An arginine, with its long, positively charged side chain, stands out at this binding site on the phosphocarrier protein HPr from Planococcus. Near it lie a histidine, a loop serine and a largely nonpolar helical surface. A 72-residue minibinder covers the site, mainly with its first two helices.

Target sequence: MAHKKFFITAEEGLHARPAAALVSEANRFESELSLEFKDTKVNMKSILGVMGLGIPTRSDITIHAEGPDEQEAIAGTSALLLEKGMIDADS

Starting binder sequence: SPEEREDARELRILRRQLRKDVGEVARSGKGLEELLRIAKFIKRQIEEEGDRNPEFFRGIDKLMDQLEEAMQ

Predicted structure:
Amino acid sequence: MAHKKFFITAEEGLHARPAAALVSEANRFESELSLEFKDTKVNMKSILGVMGLGIPTRSDITIHAEGPDEQEAIAGTSALLLEKGMIDADS
Amino acid sequence: SPEEREDARELRILRRQLRKDVGEVARSGKGLEELLRIAKFIKRQIEEEGDRNPEFFRGIDKLMDQLEEAMQ
Repeated sequence: MAHKKFFITAEEGLHARPAAALVSEANRFESELSLEFKDTKVNMKSILGVMGLGIPTRSDITIHAEGPDEQEAIAGTSALLLEKGMIDADS
Repeated sequence: SPEEREDARELRILRRQLRKDVGEVARSGKGLEELLRIAKFIKRQIEEEGDRNPEFFRGIDKLMDQLEEAMQ
């Protein structure tokens, strides 16, 4: 099992377009992926789950991965968050 | 424009993801109201961005209609 914490700095939070991109990235991996916000964990491969969290700007979130490619899943979703401007590079 | 094509592709992905979740909820019978609420929330966000992609809005409206019908 692997996990990584992030701090969301995008002014709109994790809104629909970047959320869809994150879900697409998550679906590339065999590992189970979960997104955690305020003690709620959801299936990160589901747009319903991710959008249902309502993640605002300046939020702490955690991505959890468990499976054969769990390290790659963490790395890929981290890179996606950075690419979409969801987190700062020095976070 | 290349930007308009990328925006349209992003919305097609989003709609496909929503349709997948609708299918799963339909099989389980759980979470219809929550899915409808999230679909409405997503639609509002895209509207507020100023995007008027007709394929996306027809698709999301169709999904919302199906959810409302299933809840009656």

Nothing here is measured in a lab: the structures are predicted, and each outcome is the model's judgment of the interface. Each mutant carries one substitution in the parent sequence, meaning the best binder design so far.

## Mutant 1: Asp7→Tyr

Q: Binder Asp7, in helix 1, hydrogen bonds through its backbone to target Arg17. What does Asp7→Tyr do?

A: Predicted binding is much weaker. The ring rests against target Arg17, but the backbone bond disappears, as do the salt bridge from binder Asp51 to that arginine and the hydrogen bond from binder Gln17 to target Ser24. The bulky ring may disturb the polar network around the arginine.

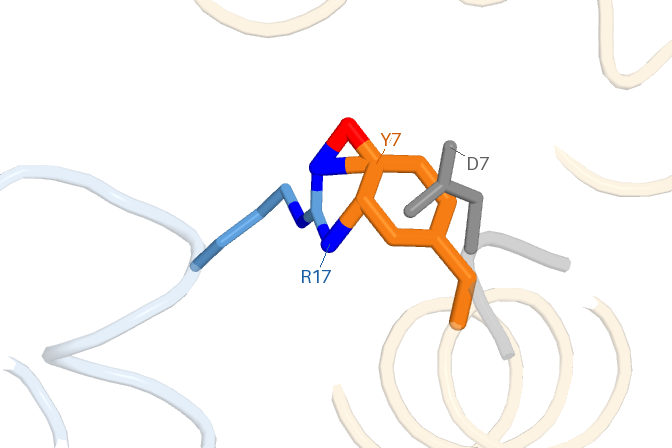
Asp7→Tyr, with the old side chain in gray, the new one in orange and target Arg17 in blue. Only one of the repeated predictions is pictured each time, with dashes for its possible hydrogen bonds; only those that persist from model to model count as bonds in the text.

## Mutant 2: Leu18→Met

Q: Binder Leu18, in helix 1, lies against target Ile47. How does Leu18→Met fare?

A: Predicted binding is about the same, and the parent sequence stays. Methionine touches target Leu48 instead, so one nonpolar contact seems to replace another of similar value.

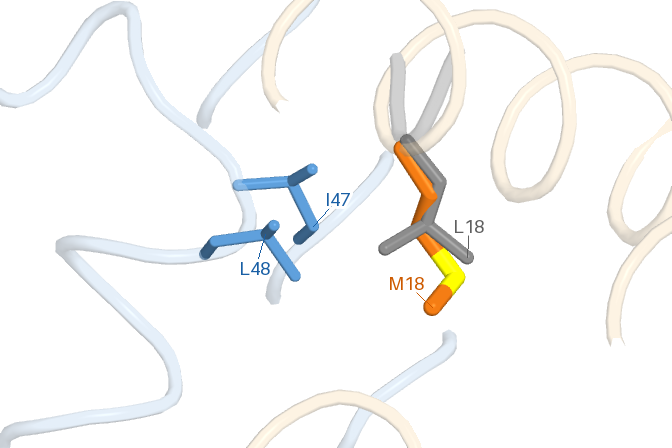
Leu18→Met beside target Ile47 and Leu48.

## Mutant 3: Ile38→Met

Q: In helix 2, binder Ile38 meets target Leu48, Met51 and Gly52. What follows from Ile38→Met?

A: The mutant is a much poorer predicted binder. Methionine keeps target Leu48 and Met51 but misses Gly52. Binder Gln17 loses its bond to target Ser24, although binder Asp7 gains a salt bridge to target Arg17. A flexible chain probably fits this patch less snugly than compact, branched isoleucine.

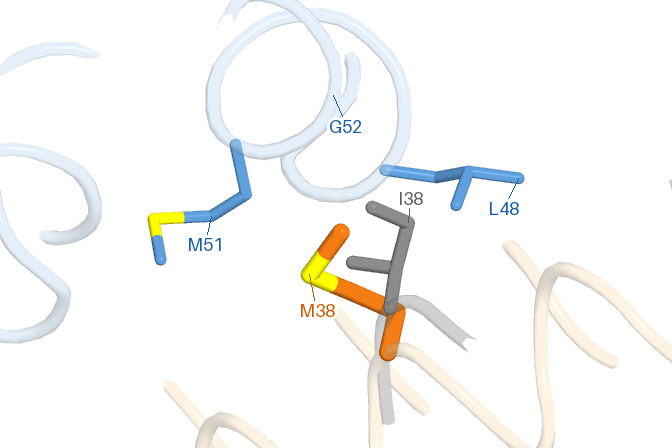
Ile38→Met with target Leu48, Met51 and Gly52.

## Mutant 4: Asp7→Arg

Q: Asp7→Arg reverses the charge of the helix 1 residue whose backbone bonds to target Arg17. What is the effect?

A: Predicted binding is stronger, and this mutant becomes the parent sequence. Binder Arg7 keeps the backbone bond and also lies against target Arg17, despite their like charges. Since tyrosine also removes the acid, the likely difference is that flexible arginine adds packing while preserving the bond.

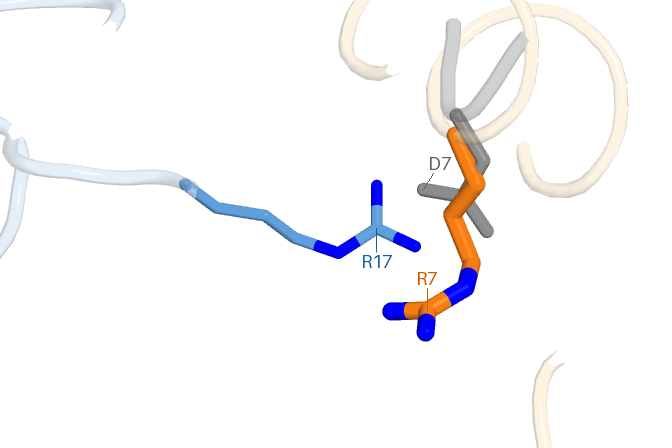
Asp7→Arg next to target Arg17.

## Mutant 5: Asp21→Glu

Q: Binder Asp21, in helix 1, hydrogen bonds to target Ser46 and the backbone of target Ile47 and Leu48, while touching Ser46 and Leu48. What happens with the longer acid of Asp21→Glu?

A: This is a better predicted binder, and the substitution is carried forward. Glutamate keeps those bonds and now rests on target Ile47 and Leu48, while binder Glu34 also reaches Leu48. The extra length may seat the acid more comfortably, outweighing the lost contacts of binder Gln17 with target Ser24 and binder Leu18 with target Ile47.

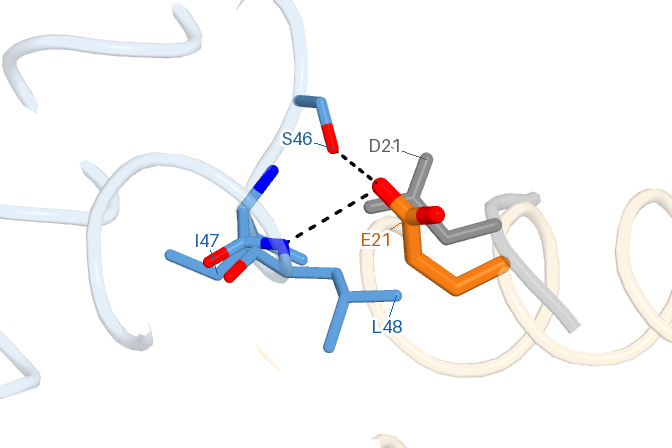
Asp21→Glu with target Ser46, Ile47 and Leu48.

## Mutant 6: Glu49→Gln

Q: Binder Glu49, in helix 2, forms a salt bridge with target Arg17. How does Glu49→Gln compare?

A: Predicted binding is weaker. The neutral amide hydrogen bonds to target Glu12 and Arg17, but binder Arg7 loses its backbone bond to that arginine and binder Leu11 loses contact with it. Hydrogen bonds alone apparently do not replace the charge pair.

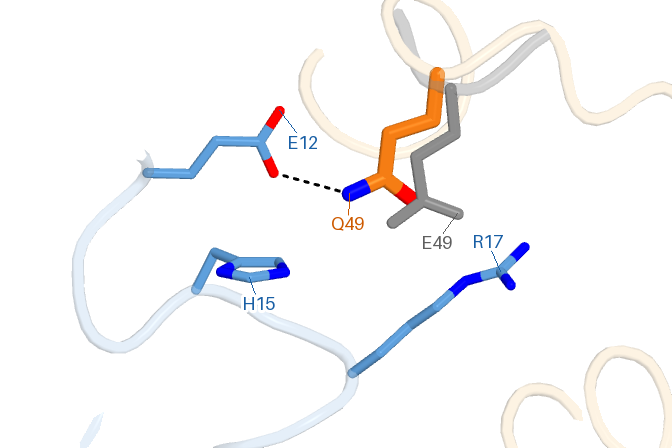
Glu49→Gln among target Glu12, His15 and Arg17.

## Mutant 7: Ile46→Met

Q: Binder Ile46, in helix 2, only grazes target Ala16 and Arg17. What comes of Ile46→Met?

A: The result is a poorer predicted binder. Methionine makes no lasting target contact. Binder Glu10 and Ile13 gain packing, but hydrogen bonds are lost between binder Arg7 and target Arg17 and between binder Glu21 and target Ile47. Isoleucine may help position the binder's helices.

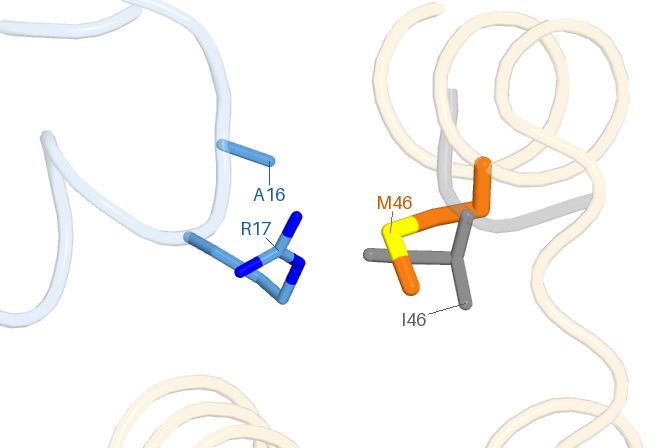
Ile46→Met near target Ala16 and Arg17.

## Mutant 8: Glu21→Leu

Q: Binder Glu21, in helix 1, bonds to target Ser46 and the backbone of target Ile47 and Leu48, and leans on both nonpolar residues. What does Glu21→Leu do?

A: It weakens predicted binding. Only contact with target Leu48 remains. Leucine's side chain cannot accept hydrogen bonds, which suggests that this position needs a polar tip despite its greasy neighbours.

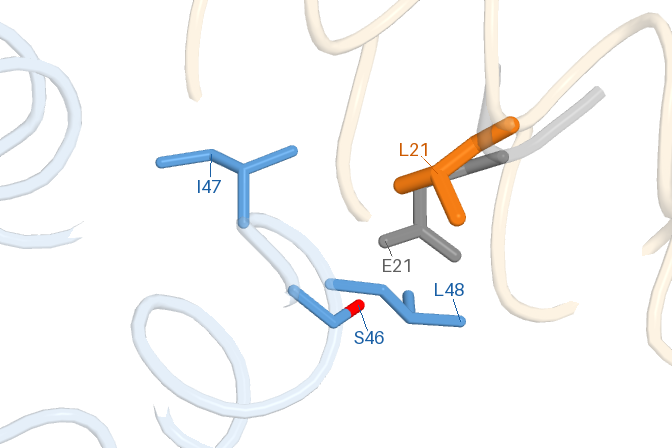
Glu21→Leu with target Ser46, Ile47 and Leu48.

## Mutant 9: Glu21→Lys

Q: Glu21→Lys replaces the same acid, bonded to target Ser46, Ile47 and Leu48, with an amine. How does it fare?

A: This mutant is a poorer predicted binder. Lysine touches target Leu48 and makes none of those bonds. Its charged amine is a hydrogen bond donor, whereas the target's backbone NH groups presumably need an acceptor.

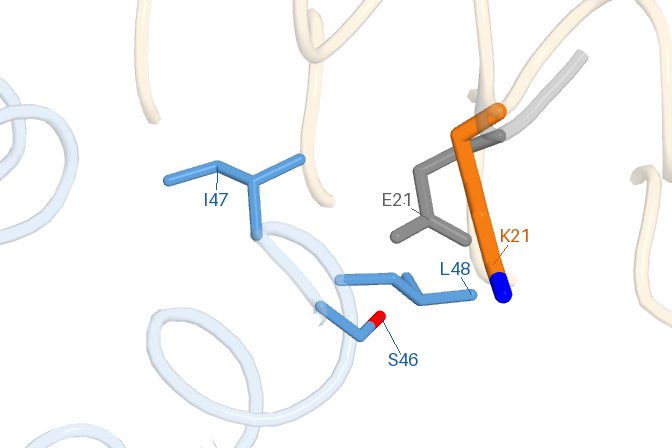
Glu21→Lys beside target Ser46, Ile47 and Leu48.

## Mutant 10: Gln45→Tyr

Q: Binder Gln45, in helix 2, rests against target His15 and hydrogen bonds to the backbone of target Ala16. What follows from Gln45→Tyr?

A: Predicted binding is far weaker. The model cannot place the binder reliably, so the new contacts are unknown. A rigid ring is plausibly too large to sit where the slender amide meets the target backbone.

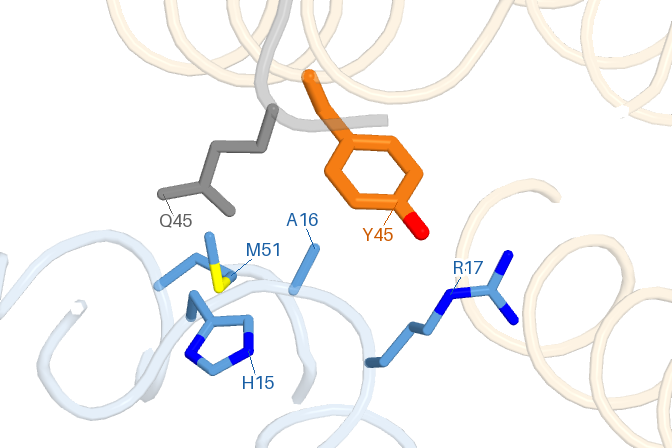
Gln45→Tyr laid onto the parent's pose, with target His15, Ala16, Arg17 and Met51.

## Mutant 11: Ile38→Tyr

Q: In the current parent sequence, Ile38 of helix 2 contacts target Leu48 and Met51. What is the effect of Ile38→Tyr?

A: It makes a much poorer predicted binder. Tyrosine touches target Leu48 and Gly52 but not Met51, and Leu48 loses its hydrogen bond with binder Glu21 and its contact with binder Glu34. Taken with the methionine mutant, this suggests that isoleucine's compact shape matters as well as its nonpolar character.

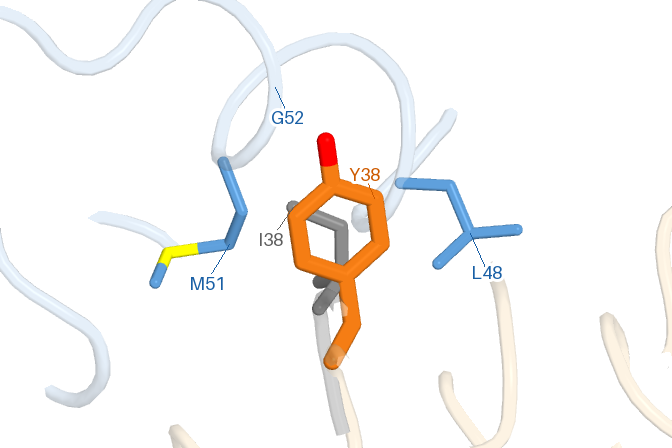
Ile38→Tyr with target Leu48, Met51 and Gly52.

## Mutant 12: Lys20→Ala

Q: Binder Lys20, in helix 1, makes glancing contact with target Asn27. What happens with Lys20→Ala?

A: Predicted binding is essentially unchanged, so lysine stays. Alanine has no consistent target contact, and the position appears to contribute little to the interface.

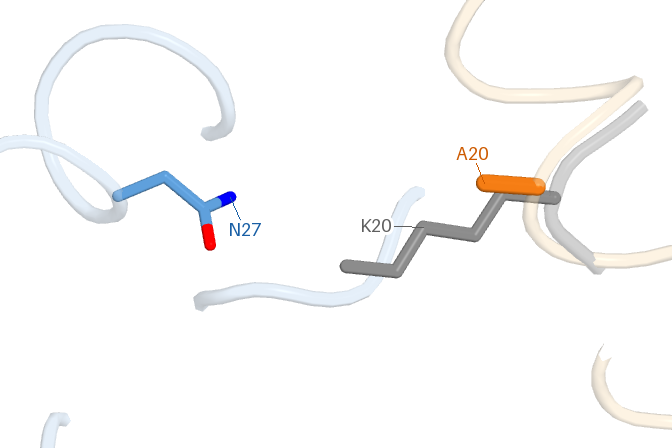
Lys20→Ala near target Asn27.

## Mutant 13: Ile42→Phe

Q: Binder Ile42, in helix 2, sits against target Ala16 and Met51. How does Ile42→Phe compare?

A: Predicted binding is much weaker. The ring keeps both partners and adds target Ile47, and binder Gln45 and Ile46 gain contacts too. However, binder Glu21 loses its bond to the backbone of target Leu48. The added bulk may shift the binder out of its preferred seat, so more contacts need not mean a better fit.

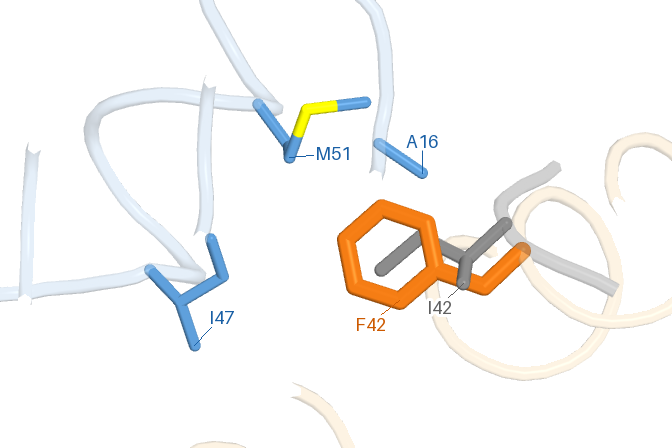
Ile42→Phe among target Ala16, Ile47 and Met51.

## Mutant 14: Leu14→Tyr

Q: Binder Leu14, in helix 1, nestles against target Ala20 and Ile47. What does Leu14→Tyr do?

A: The mutant is a far poorer predicted binder. No dependable arrangement of the complex emerges. Tyrosine's large ring and hydroxyl probably do not suit the nonpolar space that leucine fills.

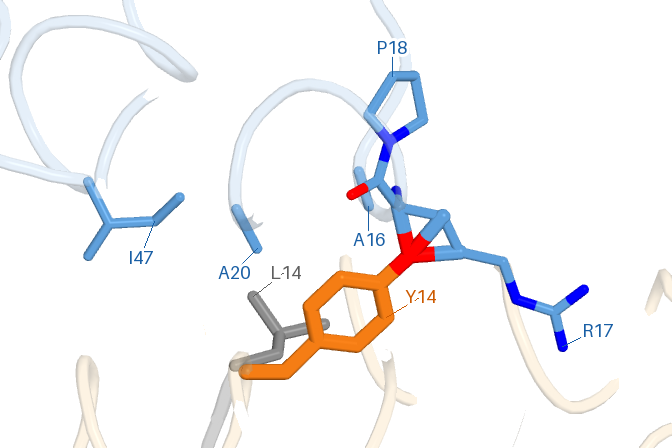
Leu14→Tyr with target Ala16, Arg17, Pro18, Ala20 and Ile47.

## Mutant 15: Leu11→Lys

Q: Binder Leu11, in helix 1, lies alongside target Arg17. What comes of Leu11→Lys?

A: Predicted binding becomes much weaker. Lysine still touches the arginine, but that residue loses its backbone bond from binder Arg7 and its salt bridge with binder Asp51. Binder Glu21 also loses its bond to target Leu48, and binder Glu6 approaches the like-charged target Glu83. A positive charge here, unlike at binder position 7, seems to upset the network around the arginine.

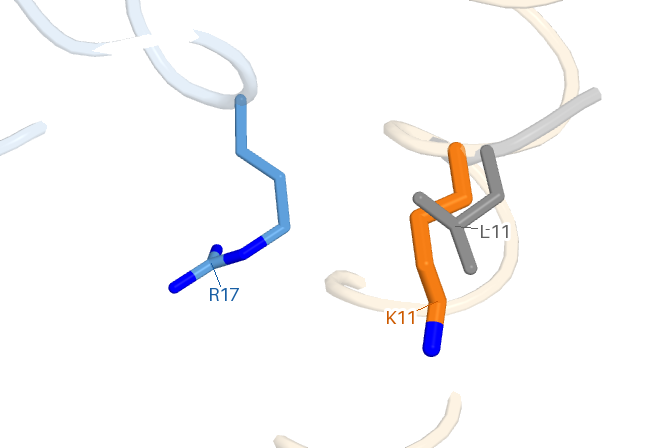
Leu11→Lys next to target Arg17.

## Mutant 16: Gln17→Leu

Q: Binder Gln17, in helix 1, touches target Ala20, Val23 and Ile47 and hydrogen bonds to the backbone of that alanine. How does Gln17→Leu fare?

A: It is about as good a predicted binder, and glutamine is retained. Leucine gives up the bond but keeps the packing. New contacts, including binder Ile13 against target Ala20 and a hydrogen bond from binder Lys20 to target Asn27, may make up the difference.

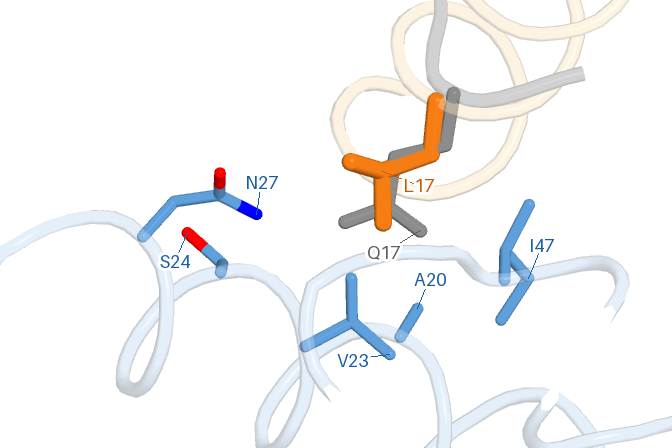
Gln17→Leu with target Ala20, Val23, Ser24, Asn27 and Ile47.

## Mutant 17: Ile46→Asp

Q: Ile46→Asp puts an acid in helix 2 where isoleucine just brushes target Ala16 and Arg17. What is the effect?

A: Predicted binding is far weaker, and the binder's placement is too uncertain to read contacts. Alongside the methionine result, this suggests a supporting role for a branched nonpolar residue. Aspartate is costly to bury and forms helices poorly.

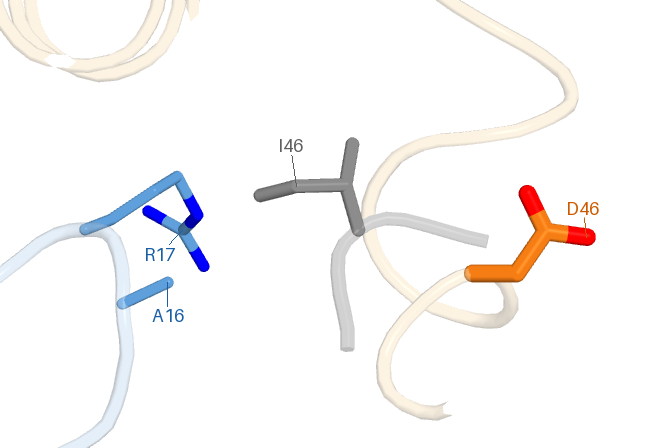
Ile46→Asp near target Ala16 and Arg17.

## Mutant 18: Leu35→Ala

Q: Binder Leu35, in helix 2, has only marginal contact with target Leu48 in the parent sequence. What follows from Leu35→Ala?

A: Predicted binding is stronger, and the substitution joins the parent sequence. Alanine's contact is just as marginal. Binder Glu10, Ile13 and Glu21 gain packing against target Arg17, Ala20 and Ser46 respectively, while binder Glu34 leaves target Leu48 and binder Ile38 leaves target Met51. The smaller residue may let the helices settle differently, but its own contacts do not explain the gain.

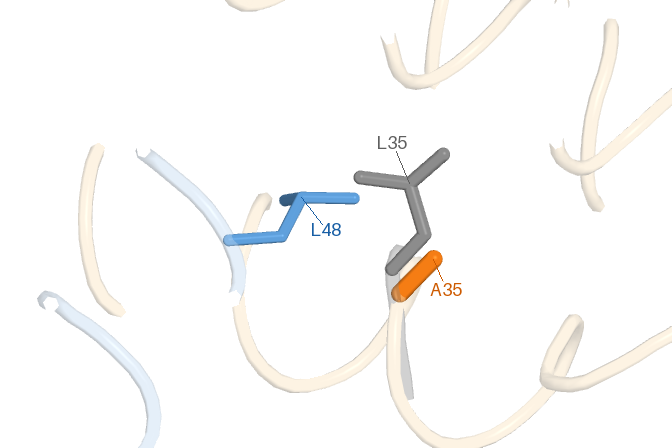
Leu35→Ala beside target Leu48.

## Mutant 19: Leu14→Glu

Q: Leu14→Glu places an acid in helix 1 where leucine meets target Ala20 and Ile47. What happens?

A: This is a much poorer predicted binder, for which the model finds no trustworthy placement. As with tyrosine, the likely cause is a polar group in a close-fitting nonpolar spot, even with target Arg17 nearby.

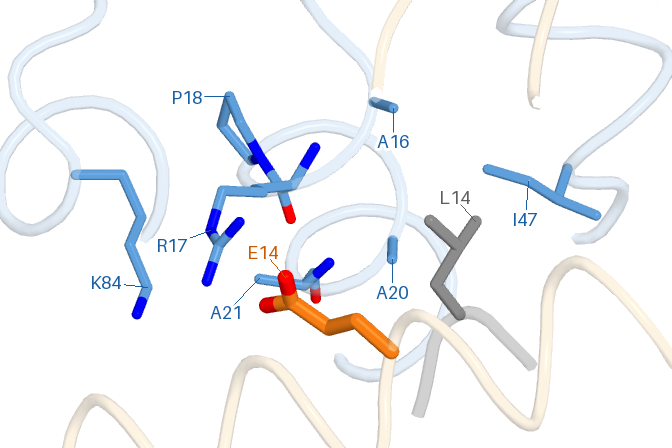
Leu14→Glu laid onto the parent's pose, with target residues including Arg17, Ala20, Ile47 and Lys84.

## The best design

The best design is mutant 18, which combines Asp7→Arg, Asp21→Glu and Leu35→Ala. Its predicted binding is much stronger than that of the starting design, and its interface is modelled with confidence.

Final binder sequence: SPEERERARELRILRRQLRKEVGEVARSGKGLEEALRIAKFIKRQIEEEGDRNPEFFRGIDKLMDQLEEAMQ

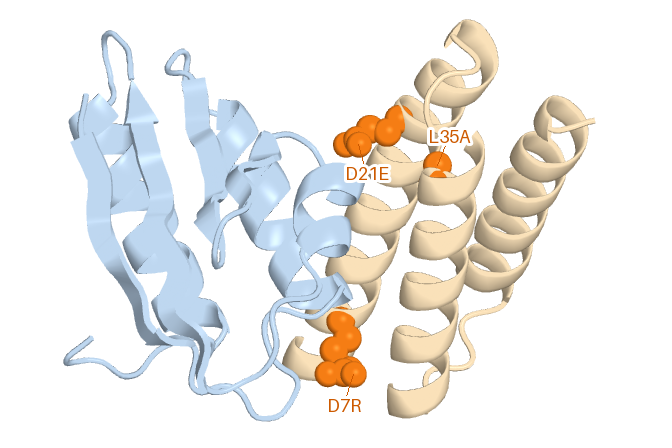
The whole final complex, with the target in pale blue, the binder in pale orange and binder Arg7, Glu21 and Ala35 as orange spheres.

## What this target wants

The predictions favor surrounding target Arg17 with both acids and packing. Binder Glu10, Glu49 and Asp51 supply salt bridges, while binder Leu11 and Arg7 lie against it. At target Ser46 and the adjoining backbone, they favor a hydrogen bond acceptor at binder position 21, with glutamate the best of those tried. Binder Gln45 provides a slim polar contact to the backbone of target Ala16.

On the nonpolar surface formed by target Ala16, Ala20, Ile47, Leu48 and Met51, the predictions favor branched aliphatic residues: binder Leu14, Ile38 and Ile42, with Ile46 in apparent support. Alanine is preferred to leucine at binder position 35, and binder positions 17, 18 and 20 tolerate the substitutions tried.

The predictions argue against aromatic rings at binder positions 7, 14, 38, 42 and 45, methionine at 38 or 46, acids at 14 or 46, lysine at 11, and removing the negative charge at 21 or 49.